# Substitutions in a minibinder against a ParB family protein

The target is a ParB family protein from Nostocaceae, and the sequence used here may be just one domain of it. Its site is mostly helical, with aliphatic side chains flanked by arginines and a glutamate, and loops that offer backbone for hydrogen bonding.

Target sequence: MALATLSSKTLKISEQEAARERITATEQVLKENLTVPETRDLIKNIKARYLIQESSESKEIKAVLQKVSSGLSEATLANASREQLQSLQAILVQKLDEISKLIG

The binder is a 94-residue minibinder that meets this site with its third and fourth helices.

Starting design: SLYARLLAELERKLDALLPYADRVVRSPAVRAKGRSVAPKLLASSKTPESTRDNIRMVDLLRRLIDNIAAAAAAGDEDRTRENEEKFGIILDQH

Folding the sequences together gives this model.
Amino acid sequence: MALATLSSKTLKISEQEAARERITATEQVLKENLTVPETRDLIKNIKARYLIQESSESKEIKAVLQKVSSGLSEATLANASREQLQSLQAILVQKLDEISKLIG
Amino acid sequence: SLYARLLAELERKLDALLPYADRVVRSPAVRAKGRSVAPKLLASSKTPESTRDNIRMVDLLRRLIDNIAAAAAAGDEDRTRENEEKFGIILDQH
Repeated sequence: MALATLSSKTLKISEQEAARERITATEQVLKENLTVPETRDLIKNIKARYLIQESSESKEIKAVLQKVSSGLSEATLANASREQLQSLQAILVQKLDEISKLIG
Repeated sequence: SLYARLLAELERKLDALLPYADRVVRSPAVRAKGRSVAPKLLASSKTPESTRDNIRMVDLLRRLIDNIAAAAAAGDEDRTRENEEKFGIILDQH
């Protein structure tokens, strides 16, 4: 079974980042004189790292973004009372502040 | 041979990147010594970042081919075959 390539499509990252992973892997093979099995394991481990990271982190944030988008739809907001909108506004301001602190 | 064709292709790729190199890389004396021009190309501040990545990868592929040639010159068939397989694995990533 052929191993998947370290491409932007396979790793779900930018082409520049994928190119850097390919370069780093090749440097390690040369620097450490990796064997064929070790070279295959290196490629497999790099791919596994990004697939695990994408599936856990990306999936969770993507689901949150979809819930926020659908929950804050124009129709939903149009049916909300003034008091409900003021409460929502306060919550959103607080969350934006929390996000700003994480971004730094 | 396949090895000679691959080396010629890699050298043509490095030559195509010469517009981003300093004057030393264009020197006939450097090329006549059989040295890689990649270190001089990577040292130039005029080379765009994406082009630097391409130059670095071409140079790394050249090193892998040099390892194949060295093992073959030593008559080490097992190491030659191993180095050829390593090269193939890395090449498939591109």

Every structure here is predicted, and every change in binding is a computational model's judgment of those interfaces, not a measurement. Each round modifies the reference, meaning the best design so far, which at first is the starting design.

## Helices 3 and 4 against the target's helical face

Round 1 changes E to D at position 49 and L to F at position 64, both in binder helix 3. E49 forms a salt bridge with target R20, and L64 rests against target L30. The variant is a poorer predicted binder and is dropped. The model cannot place it reliably, so it is only a guess that the shorter acid reaches less well or the ring fits awkwardly.

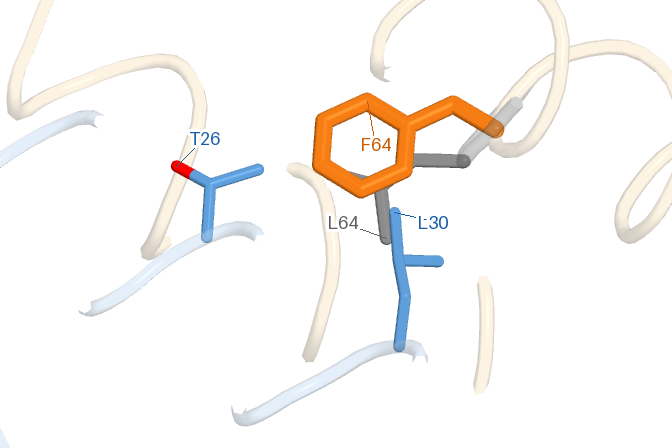
L to F at position 64 near target T26 and L30, with the old side chain gray, the new one orange and target residues blue. Each close-up shows one of several predicted models, with close polar atoms joined by dashes; the text counts only contacts that most of the models share.

Round 2 makes three substitutions: R to L at position 56, M to F at position 57 and K to E at position 86. R56 pairs with target E27, and M57 lies against target R22 and I23. K86 hydrogen-bonds to target N33 and the L34 backbone while touching V36. By the model, this design is far less likely to bind. No dependable pose emerges, but glutamate cannot donate hydrogen bonds as lysine does, which may contribute.

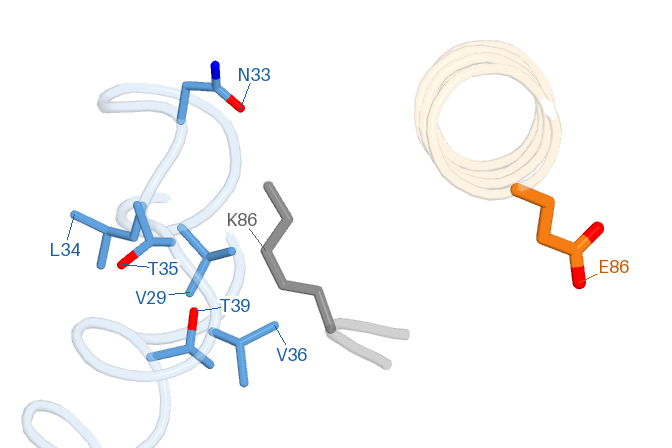
K to E at position 86, overlaid on the earlier pose, near target N33, L34 and V36.

Round 3 tries L to F at position 60, E to R at position 85 and I to L at position 89. L60 nestles among target I23, T26, E27 and L30. E85 touches target V36 and pairs with R40, while I89 contacts target T39 and R40. The result is expected to be a much weaker binder. Its placement is uncertain, though the ring could crowd the leucine's niche and the new arginine could repel target R40.

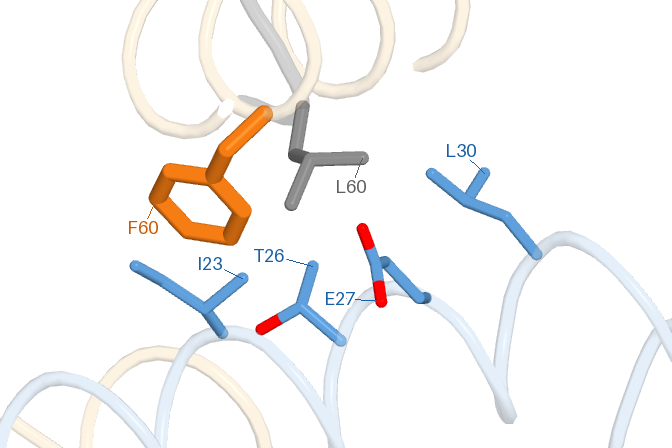
L to F at position 60, overlaid on the earlier pose, among target I23, T26, E27 and L30.

In round 4 the substitutions are D to E at position 53, R to E at position 56 and I to S at position 89. D53 bridges to target R20 and touches I23, R56 pairs with target E27, and I89 covers target T39 and R40. This is a far poorer predicted binder, with no settled pose. Plausibly, an acid facing target E27 is unwelcome and serine supplies too little nonpolar surface.

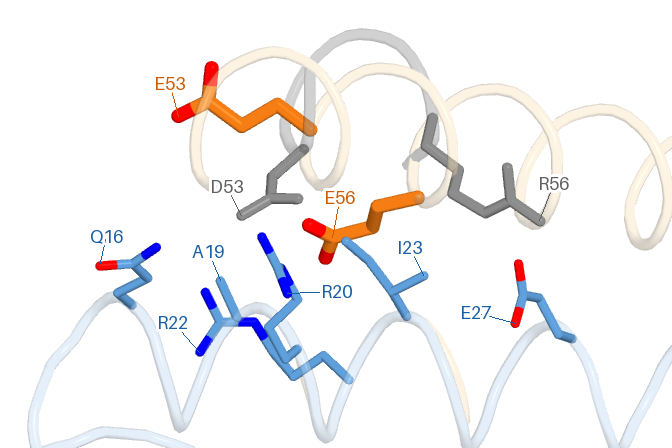
D to E at position 53 and R to E at position 56, overlaid on the earlier pose, near target R20, I23 and E27.

Round 5 combines E to D at position 49 with I to Q at position 90, whose original residues meet target R20 and T26 respectively. The model finds binding much less likely and offers no trustworthy arrangement. Since the same aspartate accompanied a smaller setback in round 1, suspicion falls on the polar glutamine replacing a packing isoleucine.

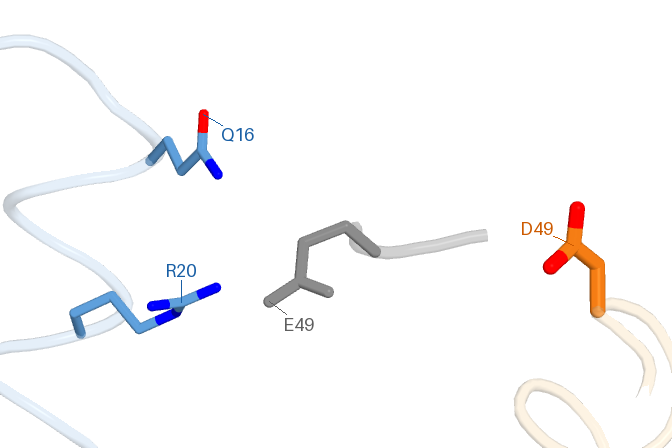
E to D at position 49, overlaid on the earlier pose, near target Q16 and R20.

Round 6 changes E to P at position 49, D to Q at position 53 and L to R at position 64. Both acids pair with target R20, and the leucine touches target L30. A much weaker binder is expected, so the starting design remains the reference. The new contacts cannot be read with confidence, but removing both partners of R20 while putting a charge beside L30 seems a poor match.

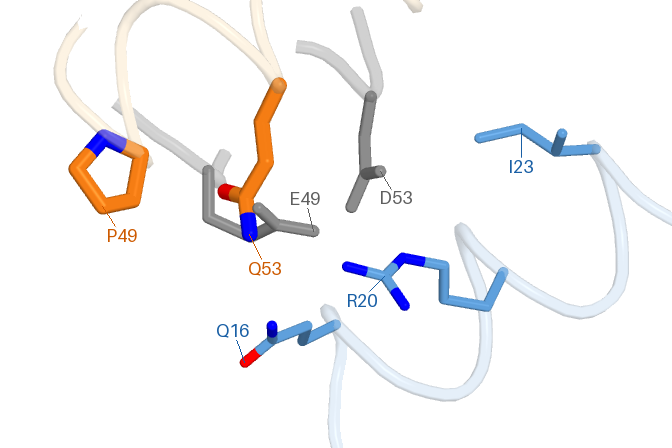
D to Q at position 53 and E to P at position 49, overlaid on the earlier pose, near target Q16, R20 and I23.

## Helix 4 and the binder's C terminus

Round 7 brings R to K at position 79, N to A at position 83 and H to F at position 94. R79 grazes target N33, N83 has no consistent partner on the target, and the terminal H94 both leans on and hydrogen-bonds to target R22. The variant is a better predicted binder, and all three substitutions enter the reference. F94 still lies against R22, without the hydrogen bond, while K79 and A83 make no lasting target contact. An aromatic face suits arginine and alanine favors a helix, so either might help, but their effects are not separated.

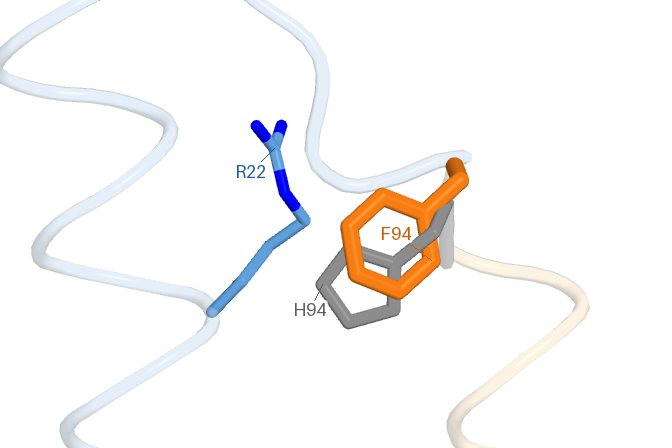
H to F at position 94 beside target R22.

## The nonpolar middle and its charged borders

Round 8 tests E to Q at position 49, E to N at position 85 and I to V at position 90. The glutamates pair with target R20 and R40 respectively, and I90 touches target T26. By the model, the variant is less likely to bind than the new reference. Q49 only brushes target Q16 and R20, N85 only brushes V36, and V90 keeps the T26 contact. Nearby, binder K86 shifts its packing from target V36 to V29, binder I89 picks up V36, and binder M57 loses a contact with T26. The two missing salt bridges are a likely cost.

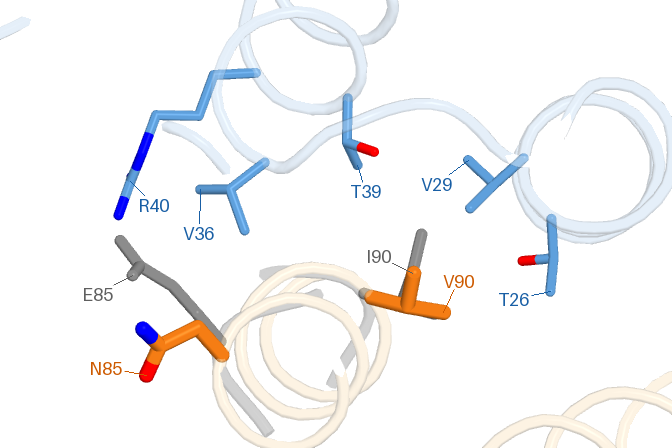
I to V at position 90 and E to N at position 85, near target T26, V36 and R40.

Round 9 changes D to N at position 53, R to L at position 56 and L to F at position 64. In the reference, D53 and R56 both touch target I23 and pair with R20 and E27 respectively, while L64 meets target L30. This one is expected to be a weaker binder. N53 lies against target A19 and I23, L56 scarcely reaches I23, and F64 spreads across target T26, V29 and L30. The broader aromatic contact apparently fails to make up for the other changes, perhaps especially the lost pairing with R20.

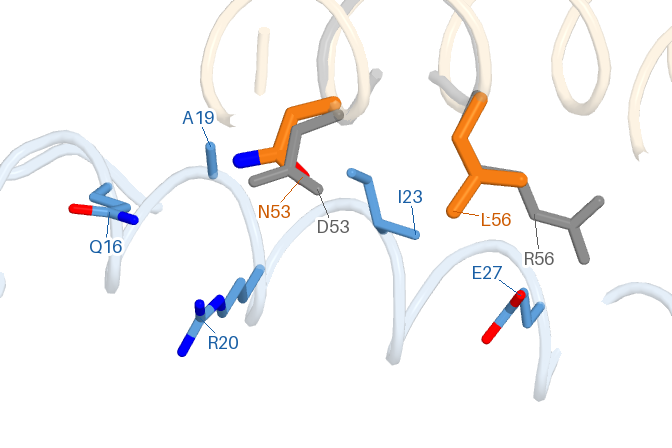
D to N at position 53 and R to L at position 56, near target A19, R20, I23 and E27.

Round 10 introduces E to R at position 49, L to F at position 60 and L to S at position 64. E49 pairs with target R20, and both leucines contact target L30, with L60 also reaching I23, T26 and E27. The outcome is a much poorer predicted binder that the model cannot seat convincingly. Like charges near R20 and disrupted packing around L30 are both possible causes.

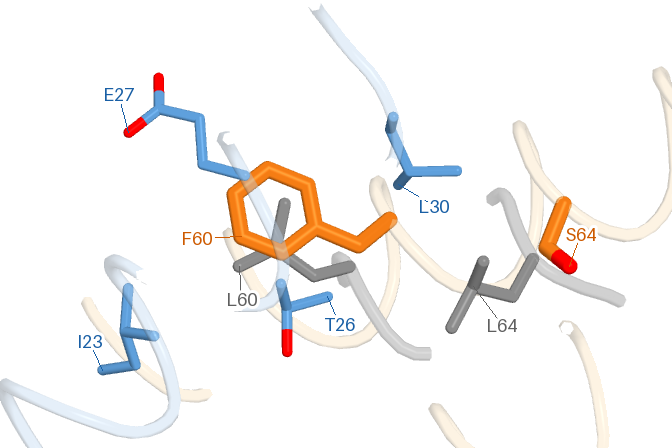
L to F at position 60 and L to S at position 64, near target I23, T26, E27 and L30.

Round 11 makes R to I at position 63, L to W at position 64 and E to W at position 85. R63 and L64 lie against target L30, and E85 engages target V36 and R40. Binding becomes far less likely, by the model. With no reliable structure, one can only infer that the tryptophans are too bulky or that the R40 salt bridge is missed.

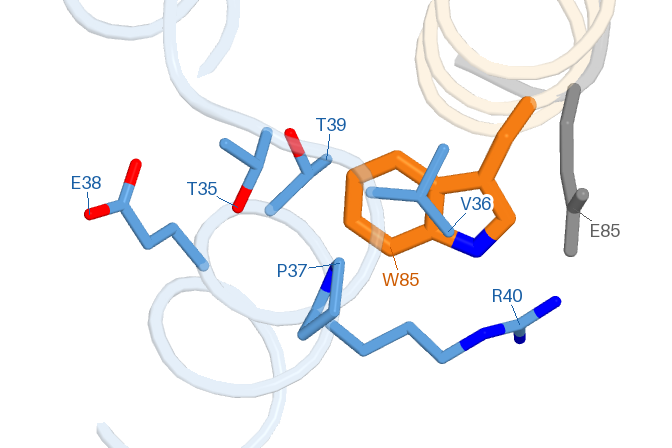
E to W at position 85, overlaid on the earlier pose, near target V36, T39 and R40.

## Positions at and behind the binding face

Round 12 changes A to S at position 21, A to K at position 72 and F to A at position 87, in binder helices 1, 3 and 4. None of these residues holds a contact with the target. The variant is a poorer predicted binder. The replacements make no stable contact either, so the interface does not explain it. Removing a large phenylalanine might loosen the binder's own fold.

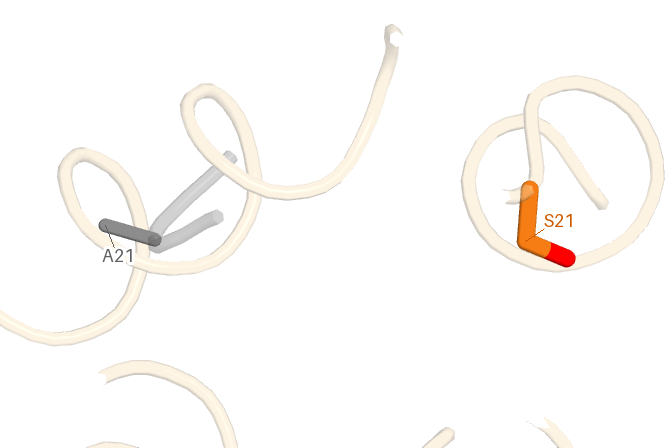
A to S at position 21, with the old binder laid onto the new pose and no target residue near enough to draw.

Round 13 tries R to Y at position 63, I to V at position 89 and Q to A at position 93. R63 touches target L30, and I89 touches target T39 and R40. Q93 hydrogen-bonds to the backbone of target L6 and fits against L6, R22 and I43. The design is expected to be a far weaker binder, and its pose is unresolved. Trimming two helix 4 side chains may leave that side of the site underfilled.

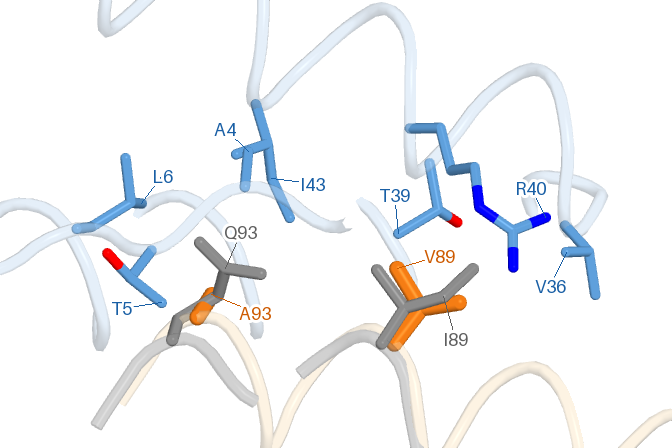
Q to A at position 93 and I to V at position 89, near target L6, T39, R40 and I43.

Round 14 pairs L to W at position 60 with K to L at position 86. L60 sits between target I23 and L30, and K86 hydrogen-bonds to the target loop at N33 and L34. The model rates this design much less likely to bind, without settling on a placement. Each aromatic at 60 and each replacement of K86 has come with a large predicted loss, suggesting limited room at the first and a need for a donor at the second, though neither is tested alone.

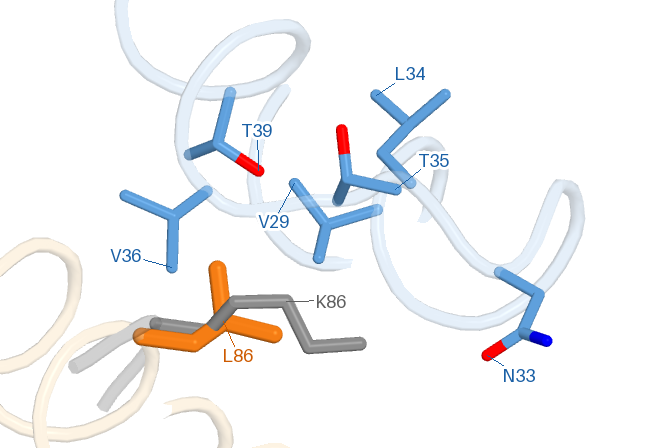
K to L at position 86 near target N33, L34 and V36.

Round 15 pairs S to T at position 36 with R to T at position 56. S36, in binder helix 2, has no regular target contact, while R56 touches target I23 and bridges to E27. The variant is a far better predicted binder and becomes the reference with both substitutions. T56 keeps the I23 contact without the salt bridge, T36 stays off the target, and binder L64 now also reaches target T26. The E27 bridge thus appears dispensable, so its loss is a doubtful explanation for rounds 2, 4 and 9. A compact threonine may let helix 3 settle better, although position 36 could contribute indirectly.

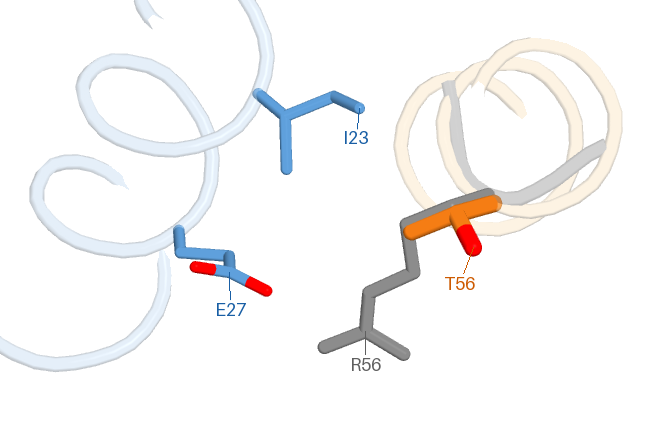
R to T at position 56 beside target I23 and E27.

Round 16 changes A to S at position 21, P to A at position 39 and S to A at position 50, in binder helices 1, 2 and 3. None engages the target consistently. A stronger binder is expected, and all three are kept. The new residues also lack steady target contacts, leaving the gain unexplained by the interface, though alanine may support the helices better than proline or serine. The serine at 21 also appeared in round 12, with the opposite outcome, so its own effect is unclear.

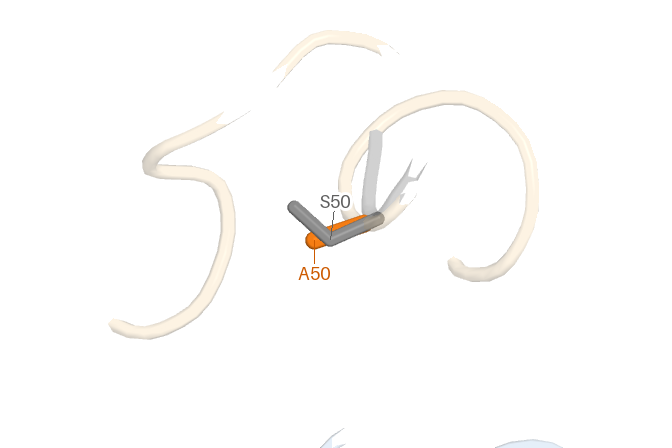
S to A at position 50, with no target residue close enough to draw.

## The interface as a whole

The best design is the one from round 16, which carries the substitutions of rounds 7, 15 and 16. By the model, it is far more likely to bind than the starting design, and its interface is predicted with confidence.

Final design: SLYARLLAELERKLDALLPYSDRVVRSPAVRAKGRTVAAKLLASSKTPEATRDNITMVDLLRRLIDNIAAAAAAGDEDKTREAEEKFGIILDQF

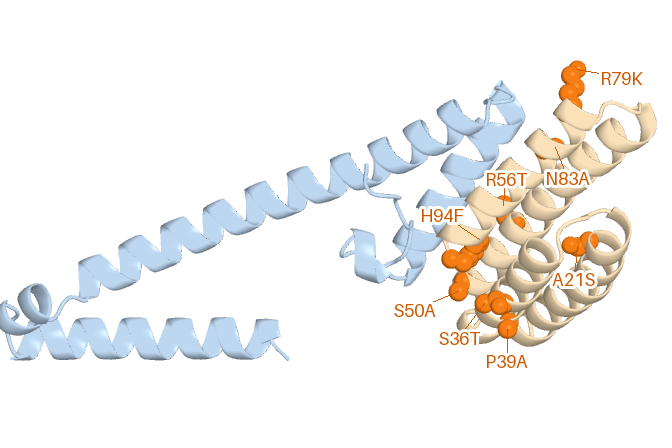
The whole final complex, with the target pale blue, the binder pale orange and side chains that differ from the start as orange spheres.

On binder helix 3, the predictions favor medium-sized nonpolar side chains: M57, L60 and L64 together cover target I23, T26 and L30, with binder R63 also leaning on L30. They favor an aspartate at 53 facing target R20 and a compact threonine at 56 against target I23. Binder E49 is retained, although it is no longer among the final contacts.

On helix 4, they favor an acid at 85 for target R40, a lysine at 86 to hydrogen-bond with the target loop at N33 and L34, and isoleucines at 89 and 90 against target T39, R40 and T26. Binder Q93 fits against target L6, R22 and I43, and the terminal F94 offers R22 an aromatic face.

The predictions disfavor designs with aromatics at 60 or 64, like charges facing the target's charged residues, or smaller or polar side chains at 89 and 90. Away from the interface, they lean toward helix-friendly alanines and keeping binder F87. Because every round changes several residues, these preferences rest on combinations of substitutions and remain inferences for any single position.